Ranking minibinder variants against a Rhizopus HMG box protein

The target is an HMG box domain-containing protein from Rhizopus.

Target sequence: MSLSKLFSNLTIQTRSISSYRHMHPTKFVSILQNVPMKPRSAWQVFIREHLKGTKTTQEGLTKSSTELSAKWKALSGHEKQKYYTIYESEKDAYEKAFAVAVNNASPKQFYQENLLRKKYKLPLLVDPKKPKRPLNAYLSYYQALRDSKHASMEGQPVAEQAKIVGRLYKELPESEKKIYKDKANQAMEQYKKQVAEYNREAGIHA

Starting minibinder: MTMQDVKEEYGFDEEENELVEQLYQIFGLSSSLLRRLADALDENRDEVDEFVNNVDDDDEISEFIAGFIAKYL

In silico complex, binder last:
């Protein structure tokens, strides 16, 4: 498969409709069932701690949000550090629990969960055990230059490195370019076999 | 920003996420450059689709990748 196909399958969609999962989770056991929610920021941790046990009317939320925003802005960096620490701890706990959950799930569980996630327009989960698409010839060449610490990698911004390596790849003798192209084709052939086996285990027949 | 954040935020399909991850790792992108890459792909889907639909030569694909990285990162 070429990079051309990867670019052509773009669809721009809404982010998610998470309320459907909470409203109708009757017989479905999510891969993420035991993964805690993470806060998106230290500010969210601050809000959560200061709204514990308070009434959650729409009017009360608006007033509390304004008051809490003022309190947050008045905190020094030192005073905010407590909330950054809690945020980082909960983010770390989320990441660890998420990794365990996805590494323990079967290909069939991923397939079935992703059918529901697609239906409810939620982000799809990626199985870390699914075979990964191999590098194309150019990216394989780039990696070889980076791994050998080629002079083109020295002291250059990524954009300039990409330009330089692009030109070097184009200028490679065809015999050397063929080595990278053949390696990429072999890797793609092996990948297709591995994906076919993964799809059988997942219960995908197309 | 991590690859997990990209997978959750941008609504890319699996092939698009694999591409982003490959570019992230191969070019050694920082967290901010990863966001710029994802933003660039998301904002330029029509341009990318037009190129992809009209080009299947490996050398031209390689030039497009190098140029895309150079232009947006």
């Amino acid at each position: 498969m070429s990079l051309s196909k990867l670019f052509s399958n773009l669809t721009i969609q809404t982010r998610s409709i998470s309320s459907y999962r909470h409203m109708h989770p009757t017989k479905f056991v999510s891969i993420l069932q035991n993964v805690p929610m993470k806060p998106r920021s230290a500010w969210q941790v601050f809000i959560r701690e200061h709204l514990k046990g308070t009434k959650t009317t729409q009017e009360g939320l608006t007033k509390s949000s304004t008051e809490l925003s003022a309190k947050w802005k008045a905190l020094s960096g030192h005073e905010k550090q407590k909330y950054y620490t809690i945020y980082e701890s909960e983010k770390d706990a989320y990441e660890k629990a998420f990794a365990v959950a996805v590494n323990n799930a079967s290909p069939k569980q991923f397939y079935q969960e992703n059918l529901l996630r697609k239906k409810y327009k939620l982000p799809l989960l990626v199985d870390p055990k699914k075979p990964k698409r191999p590098l194309n010839a150019y990216l394989s060449y780039y990696q070889a230059l980076r791994d050998s610490k080629h002079a083109s990698m020295e002291g250059q911004p990524v954009a300039e490195q990409a330009k330089i390596v692009g030109r070097l790849y184009k200028e490679l003798p065809e015999s050397e370019k063929k080595i990278y192209k053949d390696k990429a084709n072999q890797a793609m052939e092996q990948y297709k076999k591995q994906v076919a086996e993964y799809n059988r285990e997942a219960g995908i027949h197309a | 920003m991590t690859m997990q954040d990209v997978k959750e935020e941008y609504g890319f399909d699996e092939e698009e996420n694999e591409l982003v991850e490959q570019l992230y790792q191969i070019f050694g992108l920082s967290s901010s450059l990863l966001r710029r890459l994802a933003d660039a792909l998301d904002e330029n889907r029509d341009e990318v689709d037009e190129f992809v639909n009209n080009v299947d030569d490996d050398d031209e694909i390689s030039e497009f990748i190098a140029g895309f990285i150079a232009k947006y990162l």

All structures and binding outcomes here come from computation, not from measurement.

Problem 1. The starting design is the first running best. In its fourth helix, Ile69 packs against the target's Ala162. What happens on mutating isoleucine 69 to tyrosine?

Solution. Predicted binding is greatly reduced, and the candidate cannot be placed reliably on the target. The space beside Ala162 probably suits an aliphatic side chain but not a long, rigid ring with a hydroxyl.

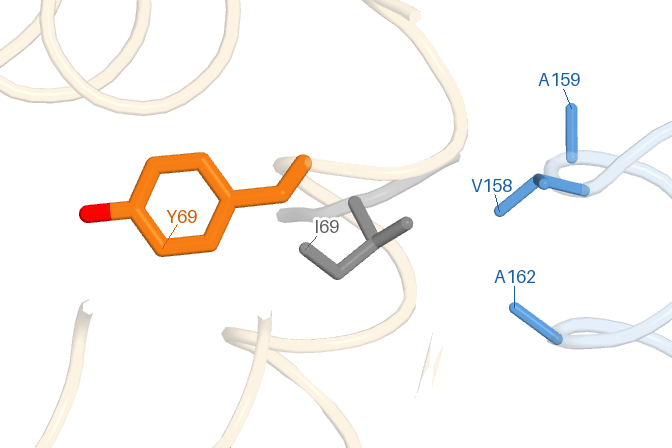
Isoleucine 69 to tyrosine, with the old side chain in gray, the new one in orange, and target residues Val158, Ala159 and Ala162 in blue. Only one of the repeated predictions is pictured each time, with dashes for its possible hydrogen bonds; the text follows the consensus of the predictions, so the two can differ.

Problem 2. Leu19, in the binder's second helix, has no consistent contact with the target. How does leucine 19 to phenylalanine fare?

Solution. The mutation is computed to be highly unfavorable, leaving no dependable model of the complex. Interface contacts do not explain this, though the larger ring may disturb the binder's own packing.

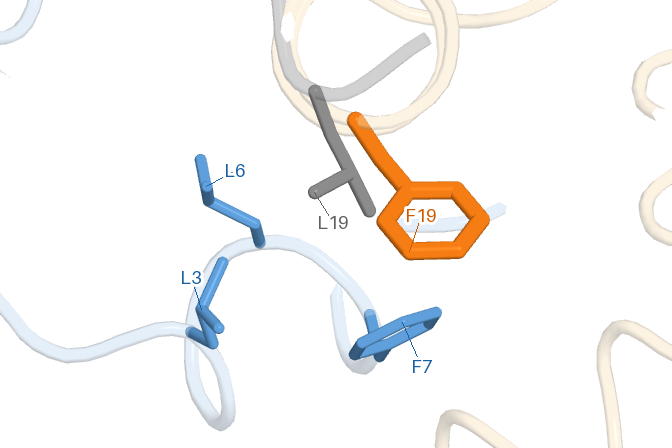
Leucine 19 to phenylalanine, overlaid on the earlier pose, with target residues Leu3, Leu6 and Phe7.

Problem 3. Gln4, in the binder's first helix, lies against the target's Phe98. What follows from changing glutamine 4 to alanine?

Solution. The modelled interaction gets much weaker, and the binder's position becomes uncertain. Although polar at its tip, glutamine can lay its methylene groups and flat amide against an aromatic ring. Alanine is probably too short to do the same job.

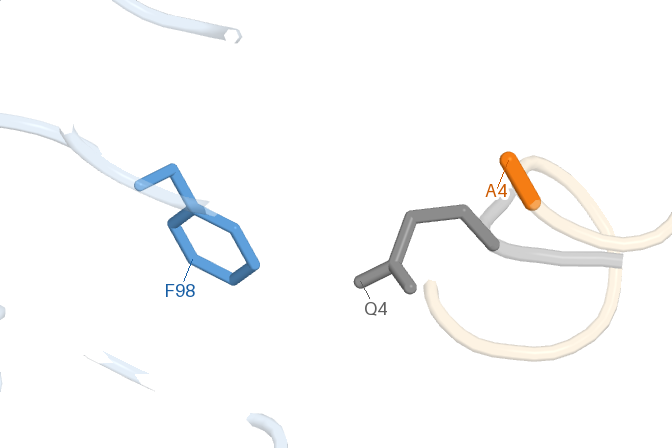
Glutamine 4 to alanine, shown with the target's Phe98.

Problem 4. From a binder loop, Leu29 rests on the target's Val158. What is the effect of leucine 29 to isoleucine?

Solution. The candidate is predicted to bind more weakly, with no well-defined placement. These side chains are equal in size and similarly hydrophobic, so shape is the likely cause: isoleucine branches nearer the backbone and may fit the loop less well.

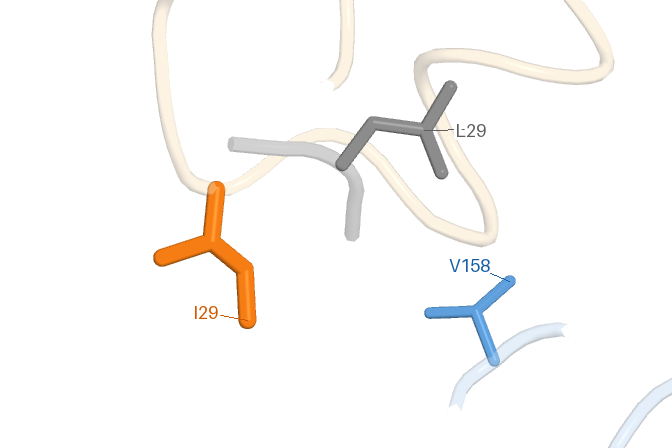
Leucine 29 to isoleucine, overlaid on the earlier pose, with the target's Val158.

Problem 5. Ala70, in the binder's fourth helix, sits against the target's Lys163. How does alanine 70 to valine compare with the running best?

Solution. Predicted binding is essentially unchanged, and the mutation is not kept. The binder shifts, with valine still against Lys163. The flexible lysine may accommodate the extra bulk without offering much more surface to bury.

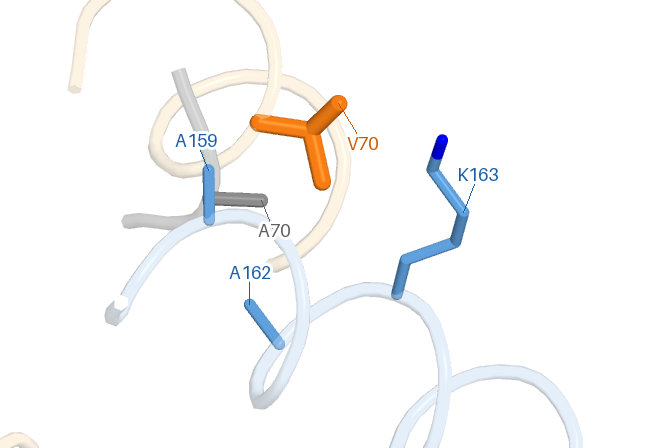
Alanine 70 to valine, with target residues Ala159, Ala162 and Lys163.

Problem 6. At the binder's C-terminus, Leu73 only grazes the target's Val158 and Ala159. What does leucine 73 to tryptophan do?

Solution. It sharply reduces predicted binding, and no convincing complex emerges. A light contact need not mean there is a cavity to fill, and the indole ring may simply be too large here.

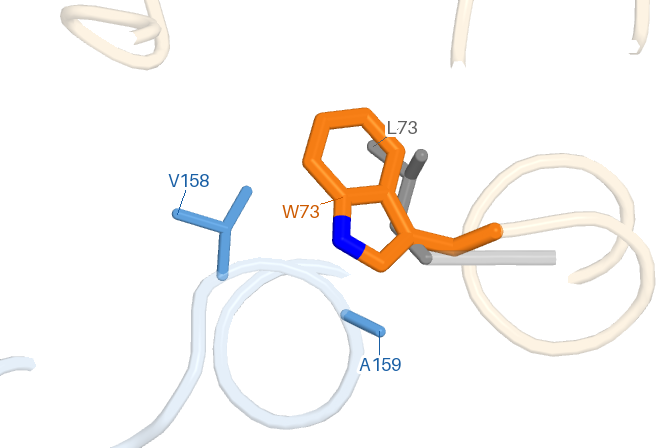
Leucine 73 to tryptophan, with target residues Val158 and Ala159.

Problem 7. Ser62, in the binder's fourth helix, nestles against the target's Tyr138 and Tyr169. What comes of mutating serine 62 to aspartate?

Solution. The change is computed to be strongly unfavorable, and the bound arrangement is left in doubt. A carboxylate pressed against these rings would probably shed water without finding enough compensating interactions, a cost that small, neutral serine largely avoids.

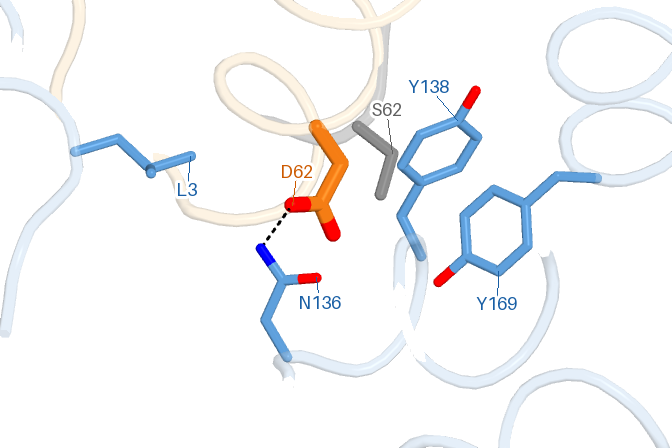
Serine 62 to aspartate, with target residues including Asn136, Tyr138 and Tyr169.

Problem 8. Asp59, in the same binder helix, forms salt bridges with the target's Lys177 and Lys181. How does aspartate 59 to leucine turn out?

Solution. The candidate is predicted to bind far more weakly and has no trustworthy pose. Leucine cannot pair with the lysines' charged tips, so lost charge complementarity is the likely reason.

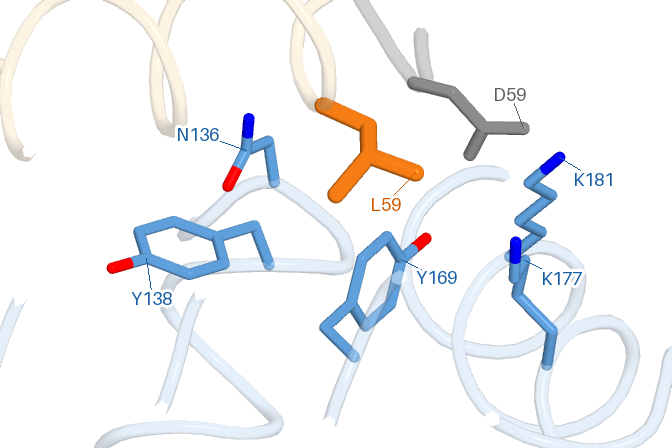
Aspartate 59 to leucine, overlaid on the earlier pose, with target residues including Tyr169, Lys177 and Lys181.

Problem 9. Tyr10, in the binder's first helix, makes no persistent target contact. What is expected from tyrosine 10 to asparagine?

Solution. Predicted binding is reduced, and the docking becomes unreliable. No direct contact accounts for it. The ring may support the binder's fold, and asparagine is also a relatively poor helix former.

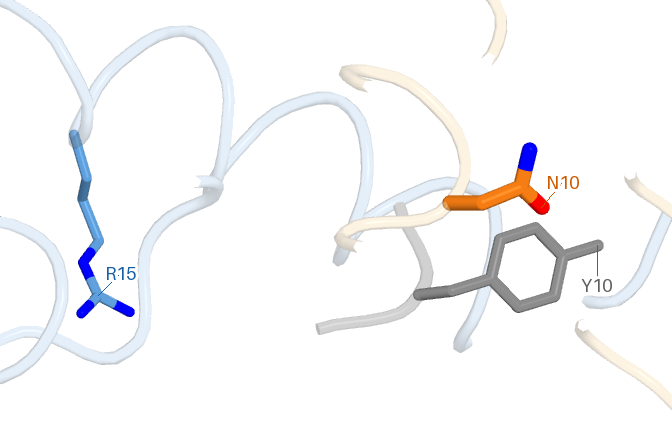
Tyrosine 10 to asparagine, shown with the target's Arg15.

Problem 10. Ile26, in the binder's second helix, packs among the target's Leu135, Tyr142 and Gln143, while its backbone hydrogen-bonds to the target's Arg146. What happens with isoleucine 26 to tyrosine?

Solution. The modelled interaction gets far weaker, with no credible placement of the binder. This site appears closely enclosed, and tyrosine probably overfills it.

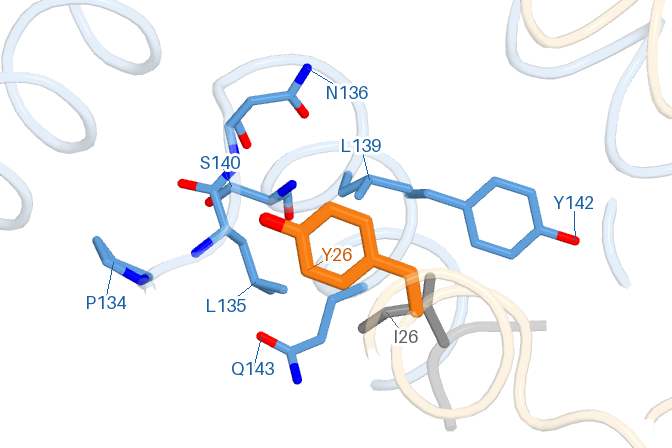
Isoleucine 26 to tyrosine, overlaid on the earlier pose, with target residues including Leu135, Leu139, Tyr142 and Gln143.

Problem 11. Ala66, in the binder's fourth helix, lightly brushes the target's Tyr138, Ala162 and Gly166. How does alanine 66 to serine fare?

Solution. Predicted binding is improved, and this candidate becomes the running best. Ser66 packs against Tyr138, the binder shifts, and its Glu15 loses a salt bridge to the target's Arg133. The small added hydroxyl may give a closer fit, although the gain could also come from the overall repositioning.

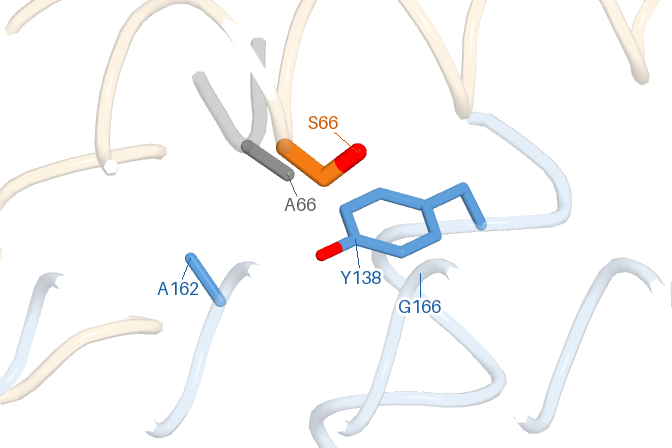
Alanine 66 to serine, with target residues Tyr138, Ala162 and Gly166.

Problem 12. With Ser66 carried forward, the binder's Ile26 touches the target's Leu135, Leu139, Tyr142 and Gln143 and keeps its backbone hydrogen bond to Arg146. What does isoleucine 26 to valine do?

Solution. The candidate is predicted to bind more tightly and takes over as the running best. Valine packs against the same residues, although its backbone bond to Arg146 is absent in this model. Together with the tyrosine result, this suggests a cramped site that prefers a compact, branched hydrophobic group.

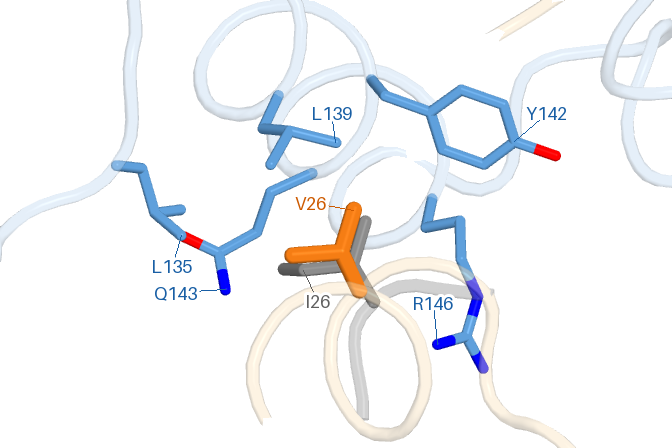
Isoleucine 26 to valine, with target residues Leu135, Leu139, Tyr142, Gln143 and Arg146.

Problem 13. The running best now carries Ser66 and Val26. Its Asn17, in the second helix, has no regular partner on the target. What follows from asparagine 17 to tyrosine?

Solution. The mutation is computed to be about neutral and is left behind. Tyr17 just skims the target's Val126, and the binder's Glu15 regains its salt bridge to the target's Arg133. The ring probably buries too little surface to matter.

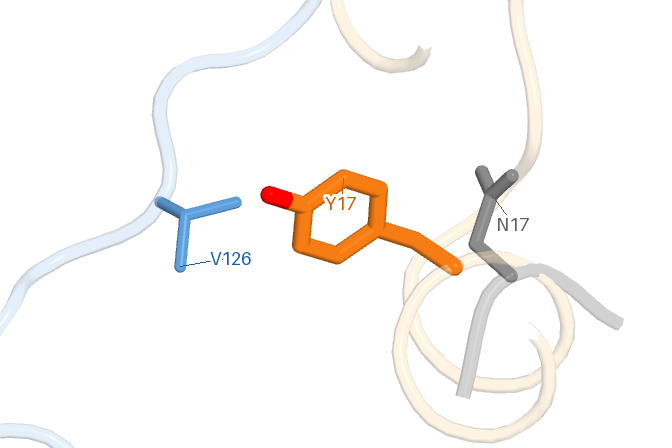
Asparagine 17 to tyrosine, shown with the target's Val126.

Problem 14. Asp58, in the binder's fourth helix, hydrogen-bonds to the target's Tyr169, forms a salt bridge with its Lys181, and packs against both. What is the effect of aspartate 58 to phenylalanine?

Solution. Predicted binding falls steeply. The pose changes, and Phe58 now meets the target's Met1. The binder's Tyr10, Phe12 and Glu18 gain contacts with the target's Ile12, Asn9 and Tyr191, respectively, while its Gln25, Phe27 and Asp59 lose theirs with the target's Arg146, Ala162 and Lys177. Phenylalanine cannot reproduce aspartate's polar bonds, and the new contacts apparently do not compensate.

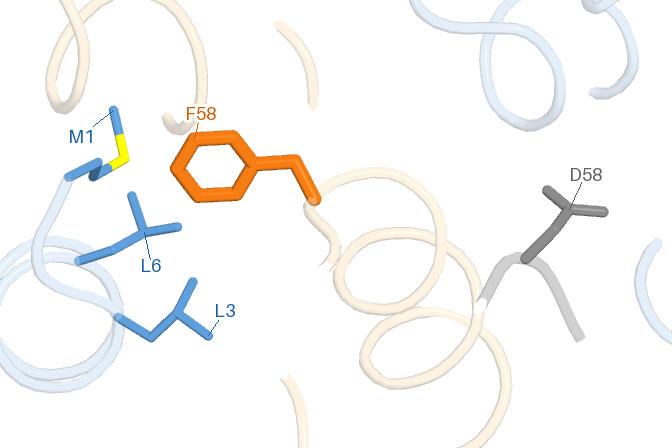
Aspartate 58 to phenylalanine, with the earlier binder overlaid on the new pose and target residues Met1, Leu3 and Leu6.

Problem 15. Glu63, in the binder's fourth helix, makes a salt bridge with the target's Lys170. How does glutamate 63 to glutamine compare?

Solution. The modelled interaction is about as strong as before, so Glu63 stays. Glutamine trades the salt bridge for a hydrogen bond to the backbone of the target's Gly166, and the binder's Gln25 loses its backbone bond to the target's Arg146. The gain and losses may roughly cancel.

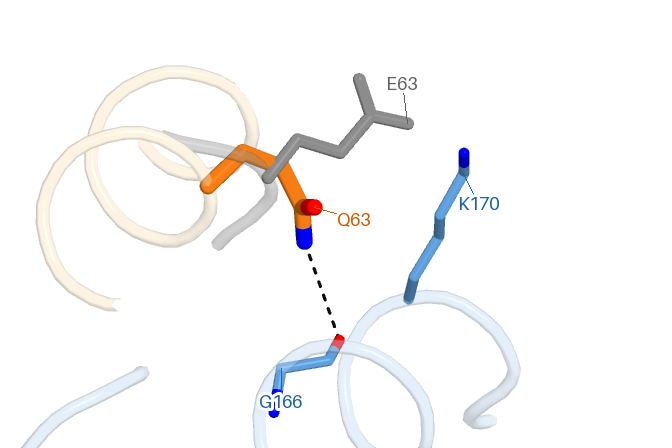
Glutamate 63 to glutamine, with target residues Gly166 and Lys170.

Problem 16. In the running best, Glu15 of the second helix has no stable contact with the target. What comes of glutamate 15 to arginine?

Solution. The mutation is computed to be favorable and joins the running best. Arg15 packs against the target's Arg133, bringing like charges close together. Arginines can stack their flat guanidinium groups, and the binder's nearby Glu18, which pairs with Arg133, may offset the repulsion. That is plausible, but the contacts alone do not establish the cause.

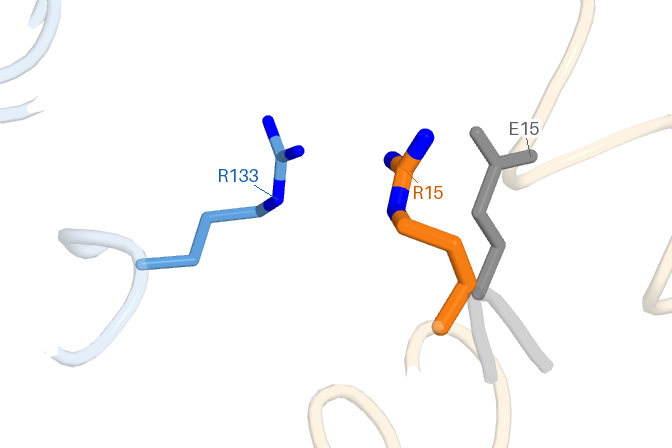
Glutamate 15 to arginine, shown with the target's Arg133.

Problem 17. With Arg15 in place, the binder's Asp58 still has its polar bonds and packing with the target's Tyr169 and Lys181. What happens on mutating aspartate 58 to tyrosine?

Solution. The candidate is predicted to bind much more weakly and is set aside. The binder moves, and Tyr58 finds no lasting partner. The binder's Gln25 loses its backbone bond to the target's Arg146, and its Leu73 no longer rests on the target's Val158. As with phenylalanine, a bulky neutral ring seems unable to replace a short carboxylate, even when it carries a hydroxyl.

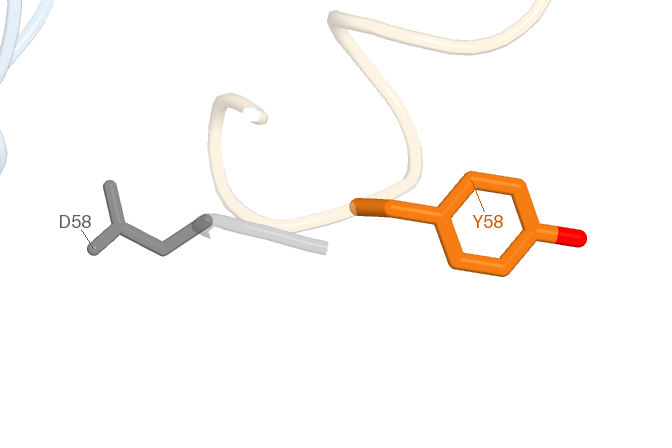
Aspartate 58 to tyrosine, with the earlier binder overlaid on the new pose and no target residues drawn.

The best design overall combines alanine 66 to serine, isoleucine 26 to valine and glutamate 15 to arginine. Its predicted binding is greatly improved over the start, and its interface is modelled with confidence.

Final sequence: MTMQDVKEEYGFDERENELVEQLYQVFGLSSSLLRRLADALDENRDEVDEFVNNVDDDDEISEFISGFIAKYL

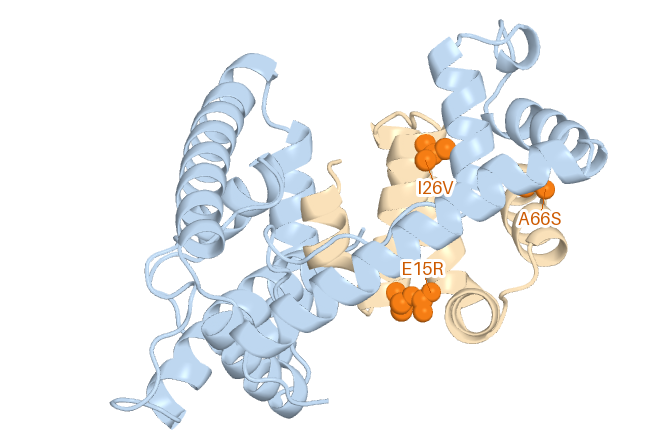
The whole final complex, with the target in pale blue, the binder in pale orange and the side chains that differ from the start as orange spheres.

For this target, the predictions favor a closely fitted hydrophobic center. The binder's Leu23, Val26 and Phe27 cover the target surface around Leu135, Leu139 and Tyr142, while its Phe27, Leu29, Ile69 and Leu73 gather around the target's Val158. Among the binder residues compared, valine does best at 26, leucine at 29 and isoleucine at 69. Near the target's Tyr138, small, neutral serine is preferred at binder positions 62 and 66, although Ser66 is not a firm contact in the final model.

Around that center, the predictions favor acidic side chains facing the target's basic ones, notably the binder's Asp58 and Asp59 opposite Lys181 and Lys177. The binder's Asp5, Glu8, Glu9, Glu14 and Glu18 form similar salt bridges, though none is varied here. Charge matching is not the whole story, since binder position 63 tolerates glutamine and position 15 prefers arginine to glutamate beside the target's Arg133. At binder position 4, glutamine's reach toward the target's Phe98 appears worth keeping.

In the binder, the predictions argue against large aromatic rings at 26, 58, 69 and 73, aspartate at 62, and leucine in place of the acid at 59. They also favor retaining Tyr10 and Leu19, which seem to matter even without a consistent hold on the target.